Biochemist: The target is the thiosulfate sulfurtransferase GlpE from Gammaproteobacteria: METFTEITPEQAFELVENEGGTLCDIRDARRYAYSHAQEAFHLTNESYGHLLDEVDYDEPLIIMCYHGVSSRNTAQFLVEQGFEQVYSVKGGFDGWVHAGLPIETAY

The starting antibody Fv, numbered sequentially along each chain, is: VH: EVQLVESGGGLVKPGGSLRLSCAASGFTFSDFLLNWVRQAPGKGLEWVGRILIQKKGGPTDYAAPVKGRFTISRDDSKNTLYLQMNSLKSEDTAVYYCTTLFLPRFGLELTYYWGQGTLVTVSS VL: QSVLTQPPSVSGAPGQRVTISCTGSSSNIGAAKYVYWYQQLPGTAPKLIIYGNSKRQSGVPDRFSASKSGPSASLAITGLQAEDEADYYCQSLDRSLSGALVFGTGTKVTVL

The predicted pose of the binder on its target:
Amino acid sequence: METFTEITPEQAFELVENEGGTLCDIRDARRYAYSHAQEAFHLTNESYGHLLDEVDYDEPLIIMCYHGVSSRNTAQFLVEQGFEQVYSVKGGFDGWVHAGLPIETAY
Amino acid sequence: EVQLVESGGGLVKPGGSLRLSCAASGFTFSDFLLNWVRQAPGKGLEWVGRILIQKKGGPTDYAAPVKGRFTISRDDSKNTLYLQMNSLKSEDTAVYYCTTLFLPRFGLELTYYWGQGTLVTVSS
Amino acid sequence: QSVLTQPPSVSGAPGQRVTISCTGSSSNIGAAKYVYWYQQLPGTAPKLIIYGNSKRQSGVPDRFSASKSGPSASLAITGLQAEDEADYYCQSLDRSLSGALVFGTGTKVTVL
Repeated sequence: METFTEITPEQAFELVENEGGTLCDIRDARRYAYSHAQEAFHLTNESYGHLLDEVDYDEPLIIMCYHGVSSRNTAQFLVEQGFEQVYSVKGGFDGWVHAGLPIETAY
Repeated sequence: EVQLVESGGGLVKPGGSLRLSCAASGFTFSDFLLNWVRQAPGKGLEWVGRILIQKKGGPTDYAAPVKGRFTISRDDSKNTLYLQMNSLKSEDTAVYYCTTLFLPRFGLELTYYWGQGTLVTVSS
Repeated sequence: QSVLTQPPSVSGAPGQRVTISCTGSSSNIGAAKYVYWYQQLPGTAPKLIIYGNSKRQSGVPDRFSASKSGPSASLAITGLQAEDEADYYCQSLDRSLSGALVFGTGTKVTVL
């Protein structure tokens, strides 16, 4: 796949649960620490090398920001690096919460 | 600051060989794929080939005109990309650039960083 | 083999608007691949000015704009200035080459 696909939060959850997908949160550290999707990997420039160690090119990568806009740049970057199944979450973490999907909180 | 600096260009006769280097700094070189792009004098930009990251086996791909004659390699310990050019032809005369797609911070703007280029002239 | 087709040149007087077309195929722009635009001043490396079909790089004036529709993309320069005189290239990825970069044929912008 040489472009990313936009998907709903529900579709992202199914990829994580059923297809071995890795959910990546690209929001800043304070927003991520406060609340994030259950088991989401915090993707930063510092953690990107770790993601490369853990995820093969043929495994699904799902990219989430807060509203589903900035995650598209990151998804496009990953497609151009050679990842074959890259997804961007419509509505981002806000949409994830409104869909009632599992989260982790600091409180 | 991200920098890419090509070197190794020069004058070579048809049938000869030359090795170009692209020295990188300012980013984690081993995490990014890299491209070679060339531009013949007065002409447009032409993709030459690319190499993916070594963690994924470092696979390469080449444009048809150079396949079998050019070899791309990388040395992550030296932050350096190489282009080995063999069986050079006059149509290989060009300025050679290295370039990479980069994301300075995830969620921010994409960019392509380019070196300044190195000139290869293939002439008798 | 694959190229993106651009007009060889366009020209305009200072303050006018010029547009540069970029036509691809089903293996690149028509396959929903992102389009990038470069400005190249004489004797220099290409400089990225537009990414993600329409987004300006930091520091690029808002008189530059771009769009994409189907297999085609367009760069517009309004309020044309002398420093805009340069060569302009579109670029995309091409499916047929396993994500190889494919460039436009280039357009020389002349300020009259």

Structural biologist: All structures and outcomes here are computed predictions, and real binding may differ.

Biochemist: What is the verdict on the first round, light Lys33 to Glu with light Arg95 to Ser?

Structural biologist: Predicted to be beneficial, so this becomes the running best. Light Ser95 rests against target Glu2, which the arginine only grazes. Light Glu33 still touches Glu2, but loses the lysine's hydrogen bond to its backbone and brings like charges together, so the contacts don't readily explain the gain.

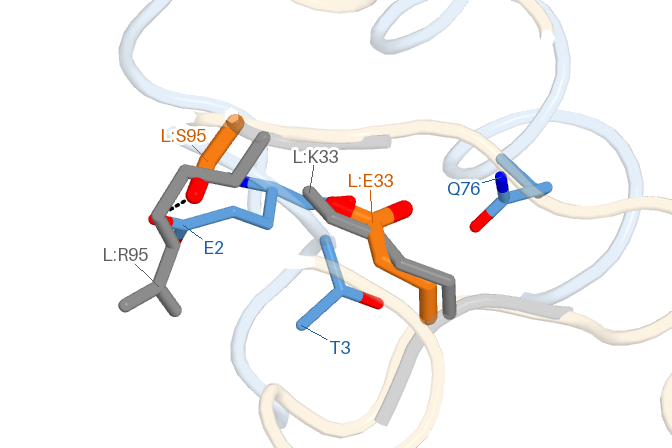
Light Lys33 to Glu and Arg95 to Ser, with old side chains gray, new ones orange, and target Glu2, Thr3 and Gln76 blue. In every panel, a dashed line is a polar contact in that particular model; some don't hold up in repeat predictions, and the text doesn't count them.

Biochemist: Does heavy Asp31 to Arg with heavy Tyr112 to Trp improve binding, or is it a liability?

Structural biologist: It's a large predicted liability. Heavy Arg31 gains a hydrogen bond to the backbone of target Asn45, but heavy Lys55 loses its bond to target Gly49. Tryptophan, lacking tyrosine's hydroxyl, also gives up a bond to target Glu80. Either substitution could be responsible.

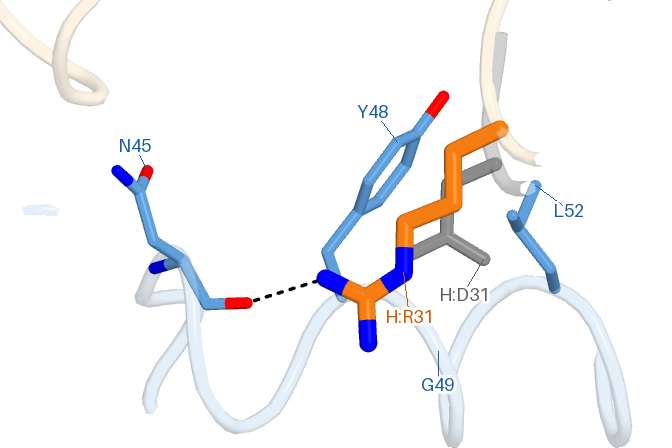
Heavy Asp31 to Arg, with target Asn45, Tyr48, Gly49 and Leu52.

Biochemist: Is heavy Leu33 to Phe with heavy Glu109 to His bad news?

Structural biologist: Yes, modelled binding suffers badly. Heavy Phe33 touches target Glu80 and Gln81 but loses the leucine's backbone hydrogen bond to Gln81, perhaps because the ring needs more room. Heavy 109 only skims target Asn73 either way.

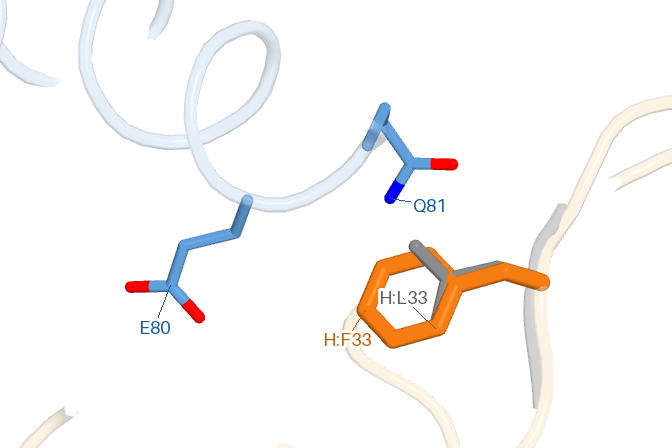
Heavy Leu33 to Phe, with target Glu80 and Gln81.

Biochemist: Compare heavy Phe106 to Trp plus light Tyr51 to Trp with the running best. Which binds more tightly?

Structural biologist: Neither; they are predicted to be about equivalent, so the running best stays. In CDR-H3, heavy Trp106 keeps most of the phenylalanine's neighbours, including target Leu43, Tyr48 and Phe77, trading contact with Ile26 for hydrogen bonds to Thr44 and Asn45. Light Trp51, in the framework, settles against target Asn73. More contacts need not mean a better fit.

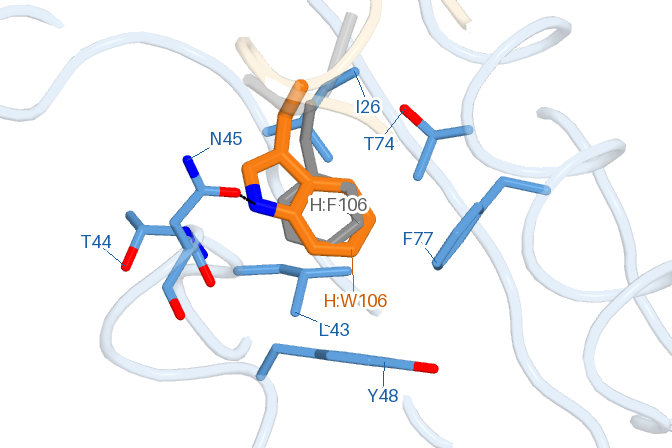
Heavy Phe106 to Trp, with target Ile26, Leu43, Thr44, Asn45, Tyr48 and Phe77.

Biochemist: Is binding preserved, improved or reduced following heavy Gly107 to Lys and heavy Leu110 to Lys?

Structural biologist: Sharply reduced, by prediction. Beforehand, the glycine's backbone bonds to target Thr74, and the leucine lies against target Asn73, Gln76 and Phe77. The variant cannot be placed reliably, so I can only infer that long, charged side chains suit this stretch poorly.

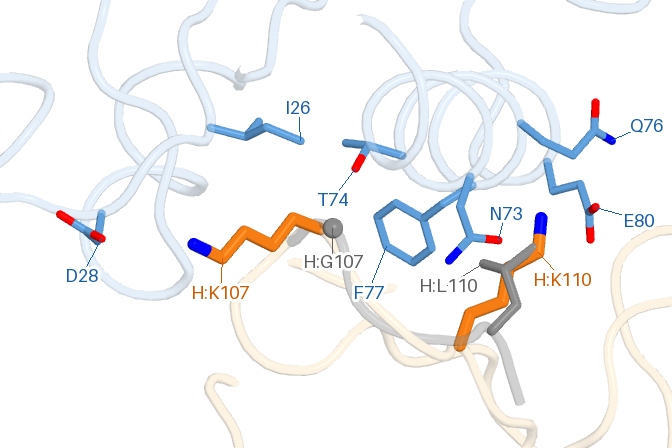
Heavy Gly107 to Lys and Leu110 to Lys, with target Asn73, Thr74, Gln76 and Phe77.

Biochemist: Your verdict on heavy Asp31 to Phe with heavy Pro104 to Gln?

Structural biologist: Neutral in the predictions, and not kept. Heavy Phe31 retains contact with target Tyr48 and Leu52 and adds Gly49. Heavy Gln104 bonds to target Asn45 through its backbone, just as the proline does, which may explain the tolerance.

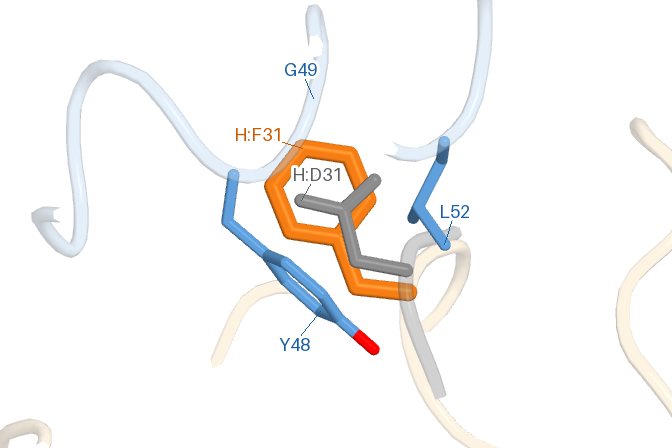
Heavy Asp31 to Phe, with target Tyr48, Gly49 and Leu52.

Biochemist: Does heavy Phe102 to Leu with light Tyr51 to Ser help or hurt?

Structural biologist: Neither; expected binding is about the same, and the running best stands. Both positions look peripheral. Heavy 102 only brushes target Phe77 with either side chain, and light 51 loses just a glancing contact with target Asn73.

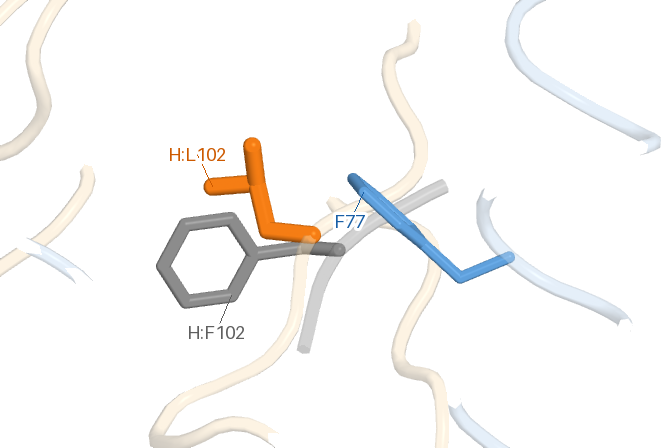
Heavy Phe102 to Leu, with target Phe77.

Biochemist: Does heavy Leu33 to Ile with heavy Lys56 to Thr spell trouble?

Structural biologist: Yes, predicted binding falls steeply. Heavy Lys56, in CDR-H2, forms a salt bridge with target Asp56 and hydrogen bonds to the backbone of target Leu52 and Val55. Short, uncharged threonine keeps only the contact with target Tyr57, which heavy Leu52 no longer reaches. Heavy Ile33 preserves the interactions with target Gln81, so losing the lysine is the likelier cause, though this round doesn't isolate it.

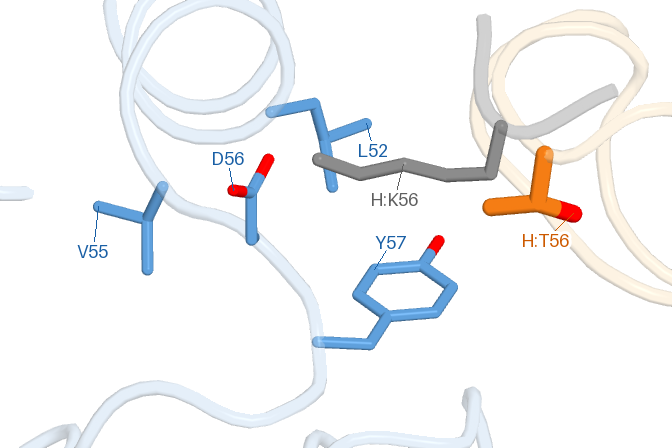
Heavy Lys56 to Thr, with target Leu52, Val55, Asp56 and Tyr57.

Biochemist: Which binds more tightly, the running best or a variant with light Glu33 to Ser and light Tyr34 to Leu?

Structural biologist: The running best is expected to. Light Ser33 removes the like-charge pairing with target Glu2, but also the contact. Light Leu34 still meets target Gln76, yet lacks the tyrosine's packing against target Phe4 and its hydrogen bond to Asn73. Those losses may outweigh any electrostatic relief.

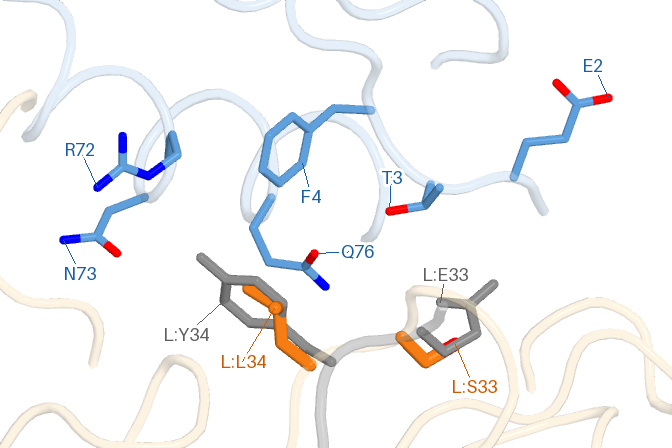
Light Glu33 to Ser and Tyr34 to Leu, with target Glu2, Phe4, Asn73 and Gln76.

Biochemist: After heavy Leu101 to Ile and heavy Tyr112 to Gln, is binding preserved, improved or reduced?

Structural biologist: Greatly reduced in the model, and the pose shifts. Heavy Leu101 sits against target Phe77 and Glu80, whereas isoleucine, branching nearer the backbone, hardly reaches the target. Heavy Gln112 loses the tyrosine's hydrogen bond to Glu80. Both replacements of that tyrosine accompany large setbacks, although neither comes alone.

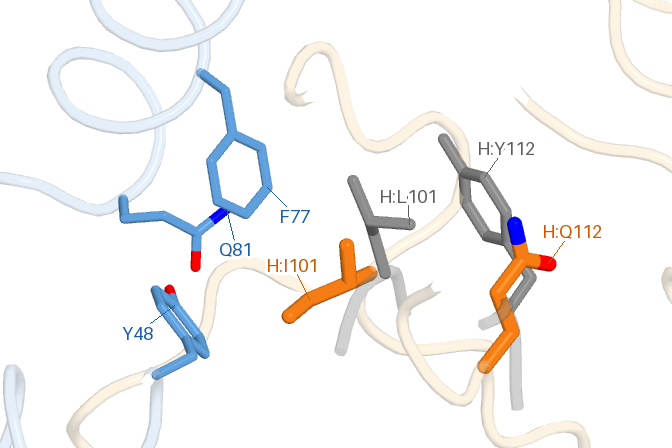
Heavy Leu101 to Ile and Tyr112 to Gln, with the old binder laid onto the new pose beside target Tyr48, Phe77 and Gln81.

Biochemist: What is the verdict on heavy Leu103 to Pro with heavy Pro104 to Ser?

Structural biologist: Beneficial, as computed, and both are carried forward. Heavy Pro103 keeps the leucine's contact with target Phe77, gives up Thr74, and takes over the backbone hydrogen bond to target Asn45 from heavy 104. Proline restricts the backbone, so moving it may favor a better-fitting loop shape.

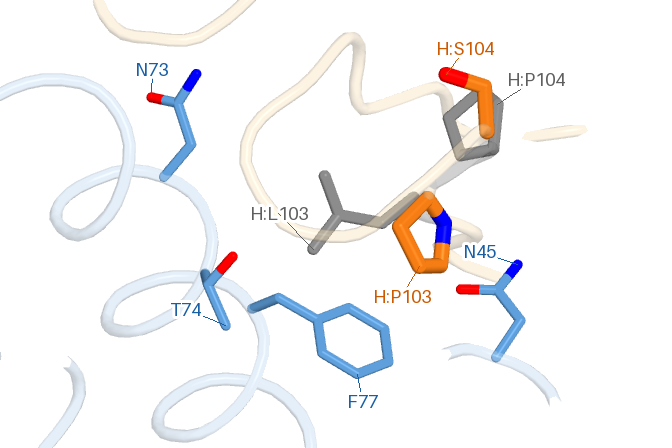
Heavy Leu103 to Pro and Pro104 to Ser, with target Asn45, Asn73, Thr74 and Phe77.

Biochemist: Is heavy Phe106 to Met with heavy Leu108 to Gly an improvement or a liability?

Structural biologist: It improves predicted binding and becomes the running best. Flexible methionine occupies the ring's largely hydrophobic site among target Ile26, Leu43, Tyr48 and Phe77, while its backbone bonds to target Asn45. Heavy Leu108 scarcely meets target Asn73, but now heavy Gly107 and Gly108 both make backbone hydrogen bonds to it. Together, the substitutions may let the loop settle closer.

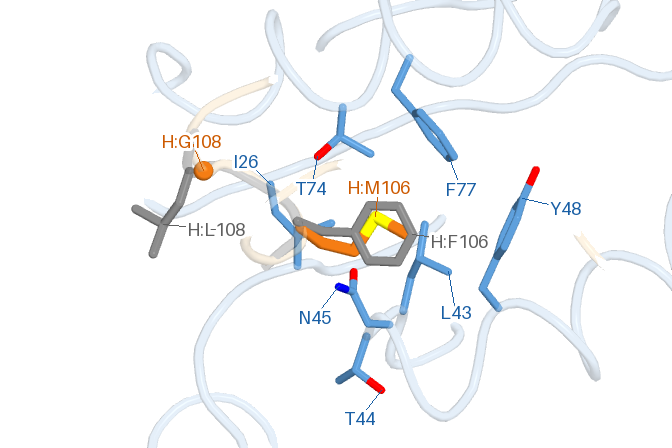
Heavy Phe106 to Met and Leu108 to Gly, with target Ile26, Leu43, Asn45, Tyr48 and Phe77.

Biochemist: Is heavy Pro103 to Tyr with light Leu93 to His bad news?

Structural biologist: Yes, expected binding suffers greatly. Light His93 adds a hydrogen bond to its existing neighbour, target Glu80. However, heavy Tyr103 loses the backbone bond to target Asn45, while heavy Phe32 and Met106 lose contact with target Tyr48 and Thr74, respectively. A disturbed loop would fit, but the histidine may also contribute.

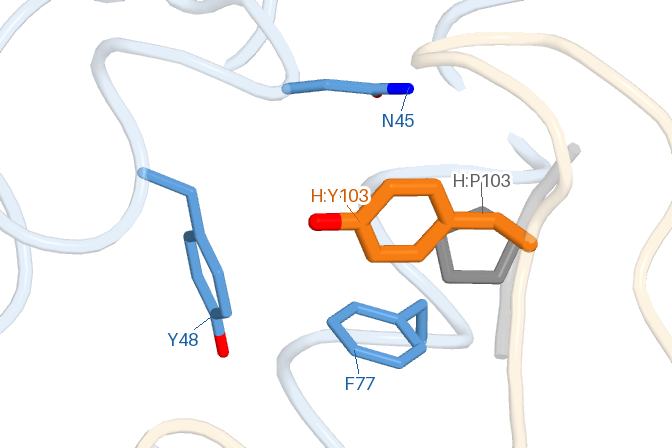
Heavy Pro103 to Tyr, with target Asn45, Tyr48 and Phe77.

Biochemist: Set heavy Asp31 to Ser plus heavy Leu101 to Val against the running best. Which binds more tightly?

Structural biologist: The running best, by prediction. Heavy Ser31 keeps target Tyr48 but loses target Leu52. Heavy Val101 gains a backbone bond to target Gln81 but no longer lies against Phe77 and Glu80. These smaller side chains probably cover the surface less well.

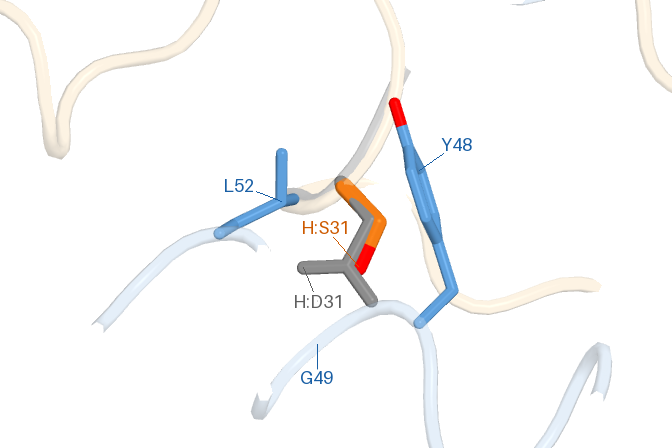
Heavy Asp31 to Ser, with target Tyr48, Gly49 and Leu52.

Biochemist: Is binding preserved, improved or reduced with heavy Leu52 to Val and heavy Ile53 to Met?

Structural biologist: Roughly preserved in the model, and the pair isn't adopted. The two positions still touch target Tyr57 and Leu52, respectively. Heavy Lys56 loses its salt bridge, but it and heavy Lys55 gain packing against target Leu52, which may compensate.

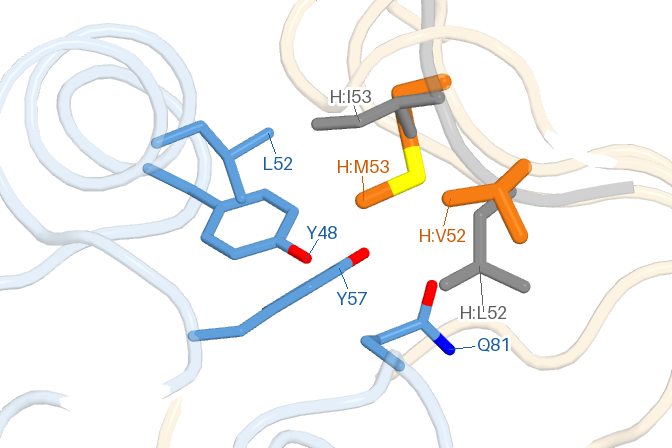
Heavy Leu52 to Val and Ile53 to Met, with target Tyr48, Leu52, Tyr57 and Gln81.

Biochemist: Which design comes out best overall?

Structural biologist: The one carrying light Glu33 and Ser95 with heavy Pro103, Ser104, Met106 and Gly108. It has a confidently modelled interface and is predicted to bind far better than the start: VH: EVQLVESGGGLVKPGGSLRLSCAASGFTFSDFLLNWVRQAPGKGLEWVGRILIQKKGGPTDYAAPVKGRFTISRDDSKNTLYLQMNSLKSEDTAVYYCTTLFPSRMGGELTYYWGQGTLVTVSS VL: QSVLTQPPSVSGAPGQRVTISCTGSSSNIGAAEYVYWYQQLPGTAPKLIIYGNSKRQSGVPDRFSASKSGPSASLAITGLQAEDEADYYCQSLDSSLSGALVFGTGTKVTVL

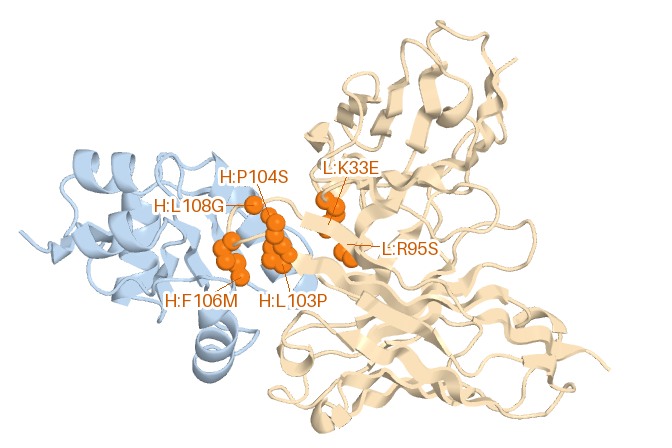
The final complex, with the target pale blue, the binder pale orange and side chains that differ from the start as orange spheres.

Biochemist: So what does this target want from a binder?

Structural biologist: The predictions favor a CDR-H3 that sets a sizeable hydrophobic side chain at heavy 106 among target Leu43, Tyr48 and Phe77, while its backbone bonds to target Asn45, Asn73 and Thr74. Methionine there, with heavy Pro103, Gly107 and Gly108, fares best.

Around target Phe77, Glu80 and Gln81, they favor leucines at heavy 33 and 101 and a hydrogen-bonding tyrosine at heavy 112. Heavy Lys55 and Lys56 complement target Asp53, Asp56 and nearby backbone, though the Asp56 salt bridge appears dispensable. Light Tyr34 offers an aromatic ring to target Phe4 and Gln76.

Because the substitutions come in pairs, single-position lessons remain inferences. Still, the predictions argue against lysines at heavy 107 and 110 together, bulky rings at heavy 33 or 103, beta-branched residues at heavy 101, and giving up heavy Lys56, heavy Tyr112 or light Tyr34.